Side-chain replacements in a nanobody against a DUF2442 protein

The target is a DUF2442 domain-containing protein from Pseudomonadota.

Target sequence: MYPSVKHVVPAEDYTLSIDFDNGERGTLDMKPFLDFGVFQRLKDRAAFNRVRVVFDTVEWDTGIDLDPEFVYRKCRLLNTQQSDAPTHISESAKPA

Starting nanobody, numbered sequentially rather than by an antibody scheme: QVQLVESGGGSVQAGGSLRLSCAASGVTGSIDIMGWFRQAPGKQREFVAAILWTEGNKYYADSVKGRFTITRDNAKNTMYLQMDSLKPEDTAVYYCNALIEESPGNYKIYWGQGTQVTVSS

Structure prediction before any mutation:
Amino acid sequence: MYPSVKHVVPAEDYTLSIDFDNGERGTLDMKPFLDFGVFQRLKDRAAFNRVRVVFDTVEWDTGIDLDPEFVYRKCRLLNTQQSDAPTHISESAKPA
Amino acid sequence: QVQLVESGGGSVQAGGSLRLSCAASGVTGSIDIMGWFRQAPGKQREFVAAILWTEGNKYYADSVKGRFTITRDNAKNTMYLQMDSLKPEDTAVYYCNALIEESPGNYKIYWGQGTQVTVSS
């Protein structure tokens, strides 16, 4: 069982500040996912900012939600020794 | 290097079914999410379905909910799209893509070359 999301705050750099019910805090960088499928709607800042806690995770007003295991797995926790290295995103050639 | 190859496209009558496959090869990092998109002639590419690779959660466009099912086989790095109750409006080139974290913080999006699906009325 992964910790539940307790609070979420969106930021202008497309990150989410997340507090978990086990006391951990972290940052989920959504930028890698924004070019990907259903998440493209979240590139609109107003849409991205309309995020809230629903049950044990986060959900946007567009109806997009995230698996709580995914949130915890991809979240960079503030009290860890993980690198703060900047996120880099590249893309192969798009089809025709 | 990573390659995504779609297969399973073809022609079918309305109401019929097709199953698409997308095989990922050359993956050295971790796949975070894979998805299907489609593009009909004269239209913009549109989202069809996606799956979180580790967690298995699925996302569908409203136009395909209840008719299409996305699945994956983690051991084969292969994603599938079962397409049932096909309509002429589903006619398009179907593309798969994948978001891969190749090293911490370094993400790359890969695209396949596409497979044609044609649904005749």

Every structure and binding outcome here is a computed prediction, and nothing has been measured.

Is it true that Y107→T, in the binder's CDR3, would leave binding unaffected? Prediction: no, binding would drop. The tyrosine lies against target P32, K74, T87 and I89 and hydrogen-bonds to K74, while its backbone pairs with H88 and S90 in the target's tail. Threonine keeps only the contact with P32, probably because it is too short to span these surfaces. The starting design remains the running best.

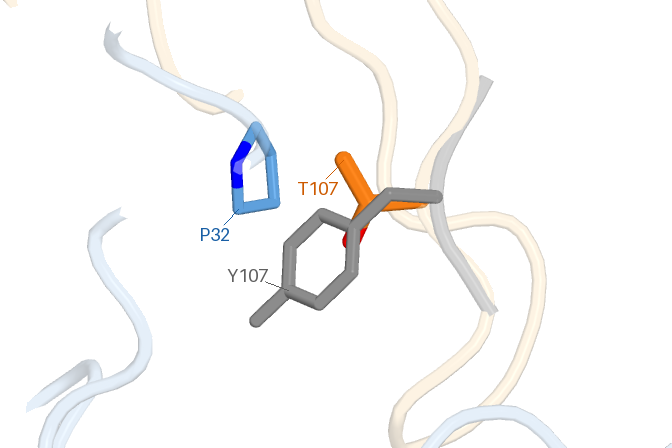
Y107→T near target P32, with the old binder laid onto the new pose; close-ups show the old side chain in gray, the new one in orange and target residues in blue. These views use one predicted model apiece and draw its polar contacts as dashes; the discussion ignores those that don't recur across predictions.

Is I33→A, in CDR1, harmful or helpful? Prediction: neither, apparently. The isoleucine touches target F33 and F36, whereas the smaller alanine reaches only F36. The extra bulk seems to add little here, and the running best is unchanged.

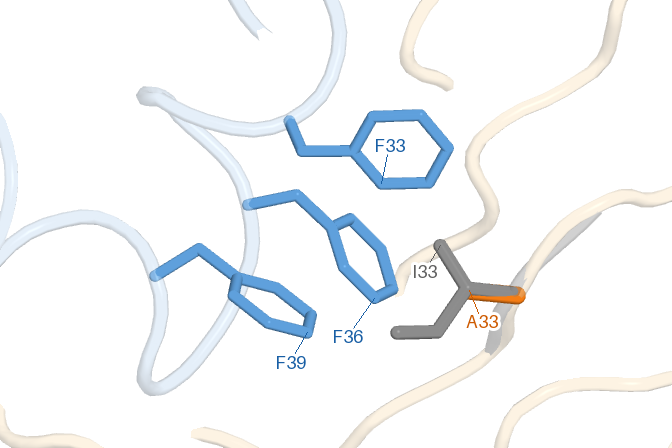
I33→A with target F33, F36 and F39.

Is binding preserved in the I33→L/T54→R/N97→Y mutant? Prediction: yes, essentially preserved. Binder L33 keeps target F36 but loses F33, and in CDR3, Y97 meets F36 just as the asparagine does. In CDR2, R54 rests against target R73, which the threonine only grazes, but this brings like charges together. Gains and costs may cancel, and none of these replacements is carried forward.

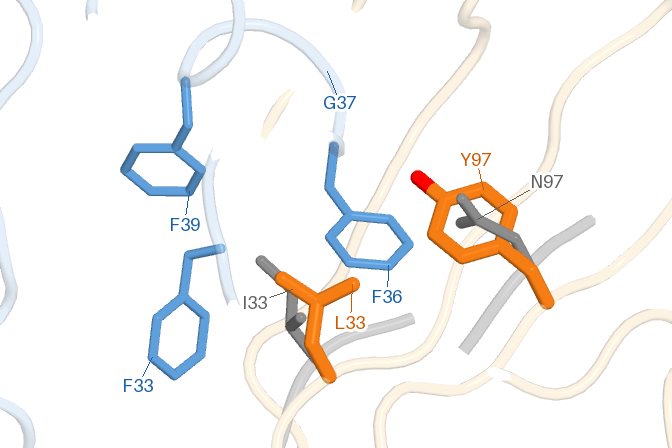
I33→L and N97→Y with target F33, F36, G37 and F39.

How would L99→Y, in CDR3, change the interaction with the target? Prediction: it would weaken it. Leucine sits against a nonpolar patch made of target P32, F33 and F36. Tyrosine loses F33, and binder Y59 also loses its hydrogen bond to the backbone of target D65. A rigid ring with a polar tip probably fits this patch less well, so leucine stays.

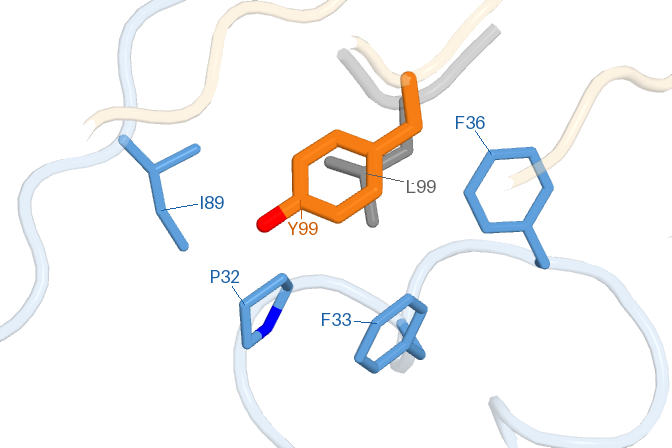
L99→Y with target P32, F33, F36 and I89.

Is it true that T54→I would leave binding unaffected? Prediction: no, binding would rise. Isoleucine settles against target R73, and binder framework residue F37 gains contact with target F36. Arginine has a stretch of nonpolar carbons beneath its charged tip, and isoleucine plausibly covers these without the repulsion that R54 would bring. This mutant becomes the running best.

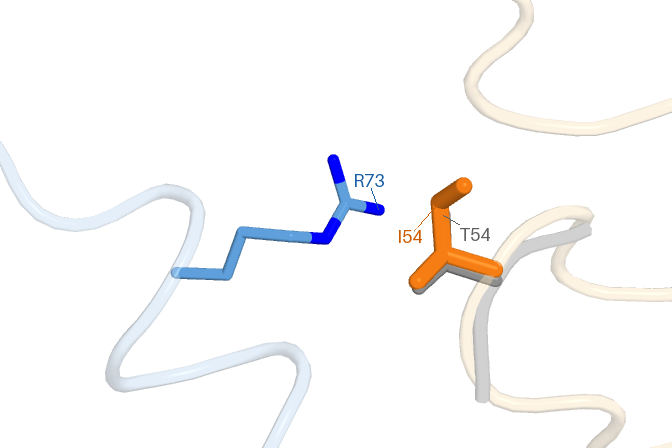
T54→I beside target R73.

Is D32→E/Y59→M/L99→Y harmful or helpful? Prediction: very harmful, apparently. In CDR1, binder D32 forms salt bridges with target R73 and K74, but E32 here keeps only the one to K74. In CDR2, M59 touches target F36 and F39, giving up the tyrosine's contact with V38 and its hydrogen bond to the D65 backbone. Binder Y99 again misses target F33, and binder I54 and E55 both lose R73. L99→Y is unfavorable alone, but the other replacements' shares cannot be separated. The mutant is set aside.

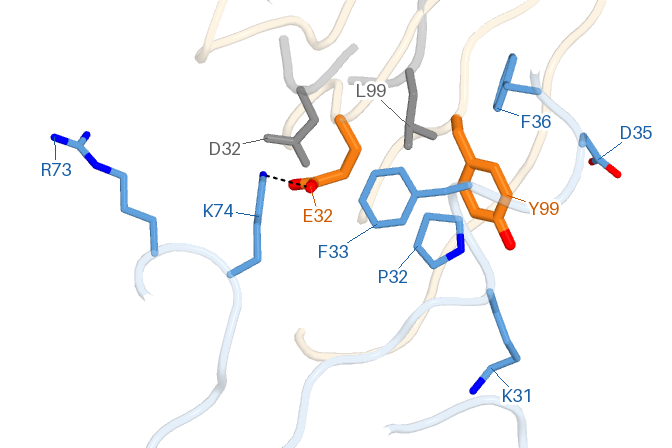
L99→Y and D32→E with target K31, P32, F33, D35, F36, R73 and K74.

Is binding preserved in the D32→W/G105→I mutant? Prediction: no, it is greatly reduced. Binder W32 lies against target F33, F70 and K74 but cannot form the aspartate's salt bridges. Binder E101 and Y107 lose their hold on K74 as well. In CDR3, I105 retains the glycine's backbone hydrogen bond to target H88. Lost charge pairing is the likelier cause, though neither replacement is tested alone, and neither is kept.

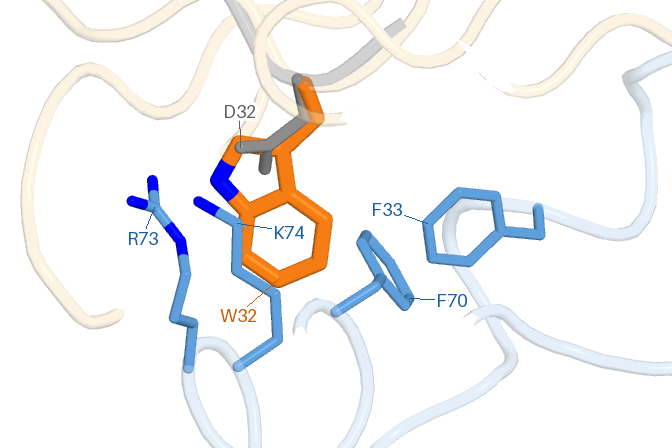
D32→W with target F33, F70, R73 and K74.

How would I54→E/Y59→W/L99→F change the interaction? Prediction: it would weaken it greatly. No reliable bound arrangement emerges, so there are no new contacts to explain the result. The mutant removes the isoleucine beside target R73 and puts larger side chains against the V38/F39 and F33/F36 patches. Crowding is possible but unproven, and the running best stands.

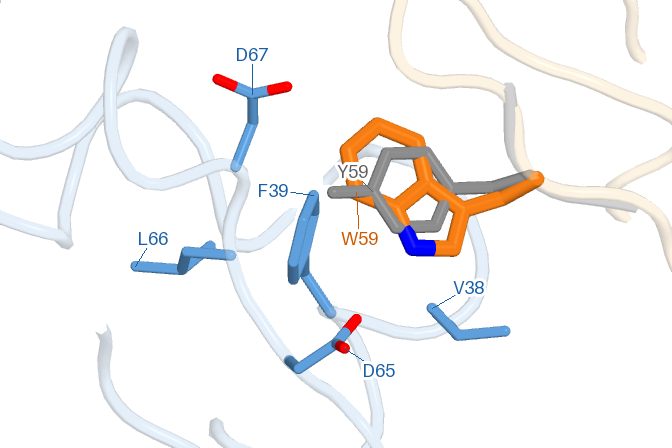
Y59→W with target V38, F39, D65, L66 and D67, the mutant laid onto the earlier design's pose.

Is it true that D32→E/N57→Q would leave binding unaffected? Prediction: no, binding would rise. This time binder E32 holds the salt bridges to both target R73 and K74. In CDR2, where N57 only brushes target D67 in the running best, Q57 hydrogen-bonds to the D65 side chain and the backbone of D65 and D67, and lies against L66 and D67. Glutamine's extra carbon may bring its amide within reach of this loop, although the gain belongs to the pair. Both replacements enter the running best.

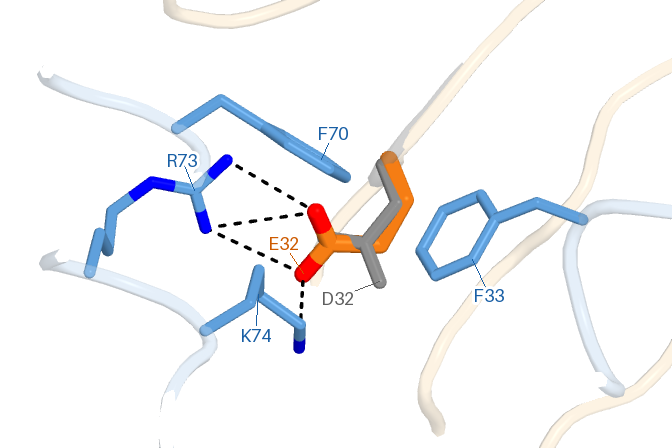
D32→E with target F33, F70, R73 and K74.

Is S30→I/I33→A/G105→D harmful or helpful? Prediction: helpful, apparently. Binder position 30, in CDR1, makes no lasting contact as either residue, and A33 keeps target F36. D105 trades the backbone hydrogen bond to target H88 for a salt bridge with R76. Elsewhere, binder L52 gains target F39 and binder I109 gains D35. Since I33→A alone is roughly neutral on the starting design, the new charge pair is a plausible explanation, though it is not isolated. All three replacements are carried forward.

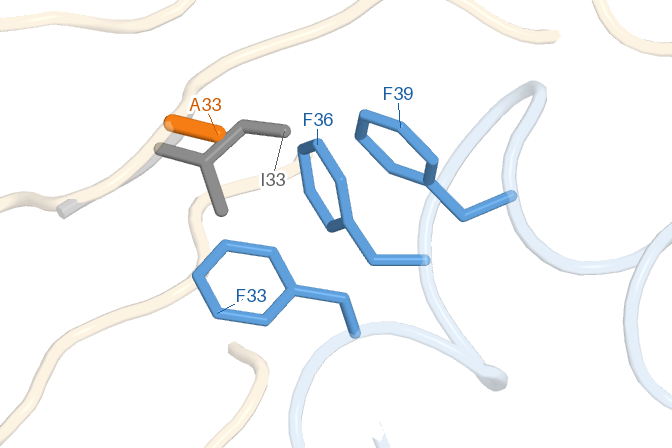
I33→A with target F33, F36 and F39.

Is binding preserved in the A33→G/Y59→R/L99→I mutant? Prediction: no, it is sharply reduced. The modelled complex is too uncertain to assign contacts. Glycine removes the methyl group near target F36, arginine puts a charge where the tyrosine meets nonpolar V38 and F39, and isoleucine reshapes the side chain facing F33 and F36. Any of these could matter, and the running best is retained.

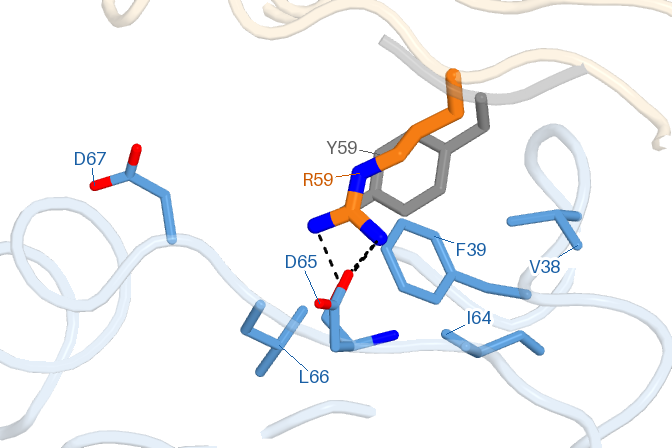
Y59→R with target V38, F39, I64, D65, L66 and D67.

How would G35→F/Y59→Q change the interaction? Prediction: it would weaken it greatly. In CDR1, F35 presses against target F36, which the glycine hardly reaches. Binder Q59 touches target V38 and hydrogen-bonds to its backbone, but loses F39 and the bond to D65. The binder shifts on the target, its A33 leaving F36 and its F47 leaving V38. The new ring may take up space the target needs, or the missing tyrosine may loosen the fit. Neither replacement is adopted.

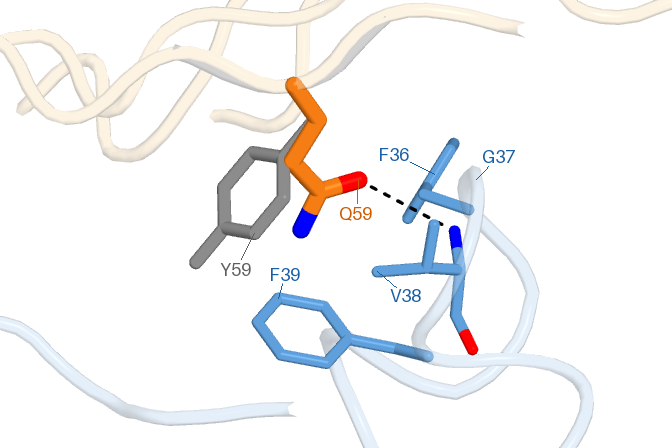
Y59→Q with target F36, G37, V38 and F39, the old binder laid onto the new pose.

Is it true that E55→T/L99→I/Y107→R would leave binding unaffected? Prediction: no, binding would drop steeply. In CDR2, T55 still touches target D67, E69 and F70 and adds a hydrogen bond to D67, but it lacks the glutamate's salt bridge to R73. Binder E32 loses its bridge to R73 too. Binder I99 keeps target F33 and F36 and adds P32, while R107 keeps P32 but loses the hydrogen bond to K74. Leaving the target's positive residues with fewer partners is a likely cost. The running best is unchanged.

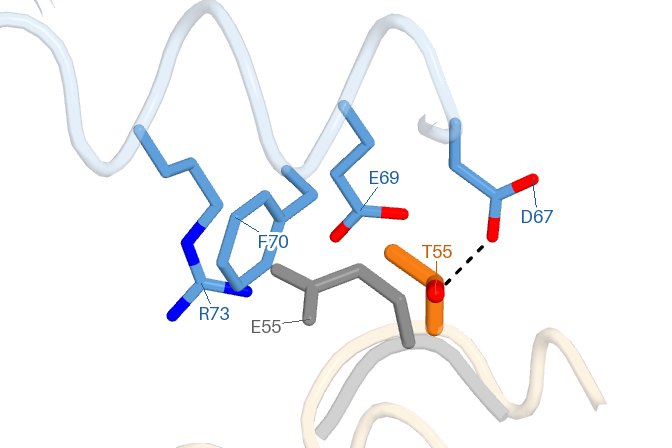
E55→T with target D67, E69, F70 and R73.

Is E32→W/Y59→Q/D105→G harmful or helpful? Prediction: strongly harmful, apparently. No dependable pose is found, so contacts cannot explain the loss. The mutant does remove acids that pair with target R73, K74 and R76, along with the tyrosine lying on V38 and F39. It is not carried forward.

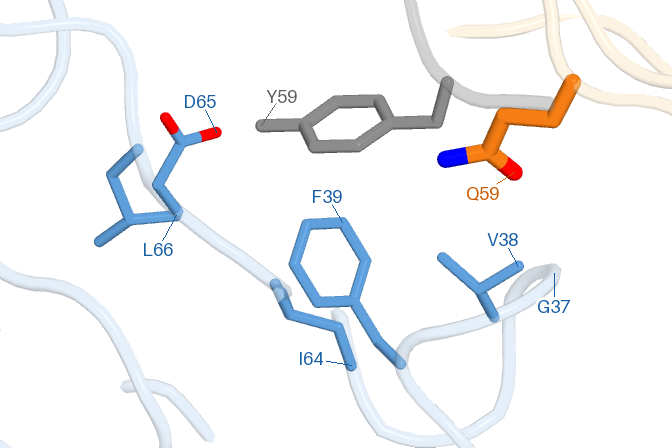
Y59→Q with target G37, V38, F39, I64, D65 and L66.

Is binding preserved in the E32→D/I54→S/L99→A mutant? Prediction: no, it is much reduced. Binder D32 keeps the salt bridges to target R73 and K74, but S54 makes no lasting contact. Binder A99 still touches target F33 and F36, though with far less side chain to offer, and binder L52 and I109 lose nearby contacts. With those salt bridges intact, the smaller nonpolar surface at positions 54 and 99 is the more plausible cause. The running best stays.

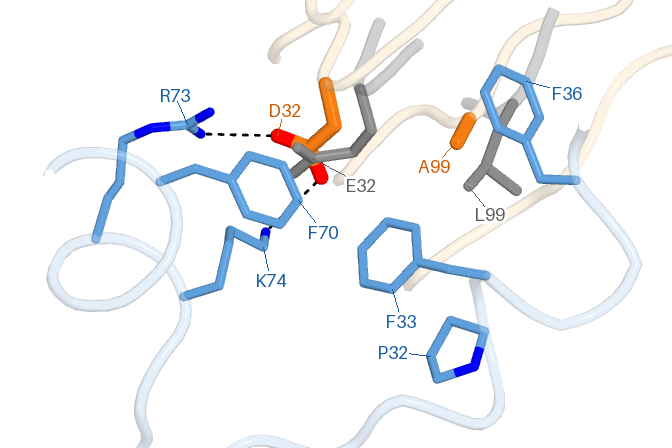
E32→D and L99→A with target P32, F33, F36, F70, R73 and K74.

How would G35→P/L99→I change the interaction? Prediction: it would weaken it. Binder P35 gains contact with target F36, and I99 touches F33 and F36 as the leucine does. However, binder L52 loses target F39 and binder I109 loses D35. Proline's constrained backbone or isoleucine's different branching may disturb the fit, but the contacts do not say which. Neither replacement is kept.

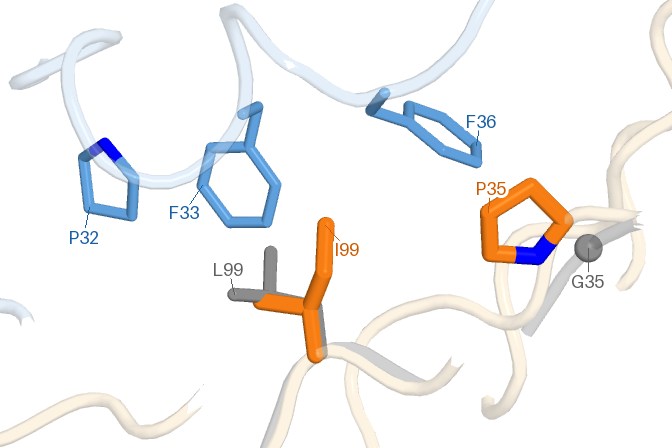
L99→I and G35→P with target P32, F33 and F36, the old binder laid onto the new pose.

The best design overall carries S30→I/D32→E/I33→A/T54→I/N57→Q/G105→D. It is predicted to bind far better than the starting nanobody, and its interface is modelled with confidence.

Its sequence is: QVQLVESGGGSVQAGGSLRLSCAASGVTGIIEAMGWFRQAPGKQREFVAAILWIEGQKYYADSVKGRFTITRDNAKNTMYLQMDSLKPEDTAVYYCNALIEESPDNYKIYWGQGTQVTVSS

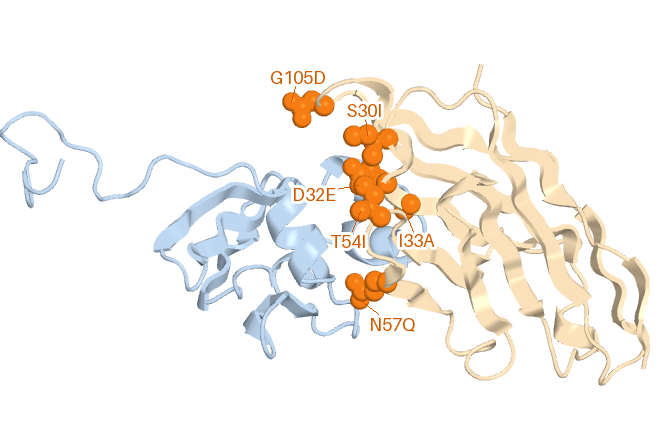
The whole final complex, with the target in pale blue, the binder in pale orange and side chains that differ from the start as orange spheres.

The predictions favor a binder that meets the target's positive residues with acids: binder E32 with R73 and K74, E55 with R73, E101 with K74, and D105 with R76. Aspartate also forms the salt bridges at position 32, whereas both mutants with tryptophan there fare badly. Beside target R73, they favor nonpolar I54, the only gain traced to a single replacement. Against the target's D65–D67 loop, they favor the hydrogen-bonding reach of Q57, though it appears only together with E32.

On the target's nonpolar surface, the predictions favor binder L99 against F33 and F36, Y59 against V38 and F39 with its hydrogen bond to the D65 backbone, and Y107 against P32 with its hydrogen bond to K74. Binder F47, L52 and I109 supply further nonpolar contact, and position 33 tolerates alanine or leucine. The clearest things to avoid are tyrosine at 99 and threonine at 107, each predicted to weaken binding alone. Every mutant that replaces Y59 or G35 also fares worse, always alongside other replacements, so the predictions favor leaving both in place.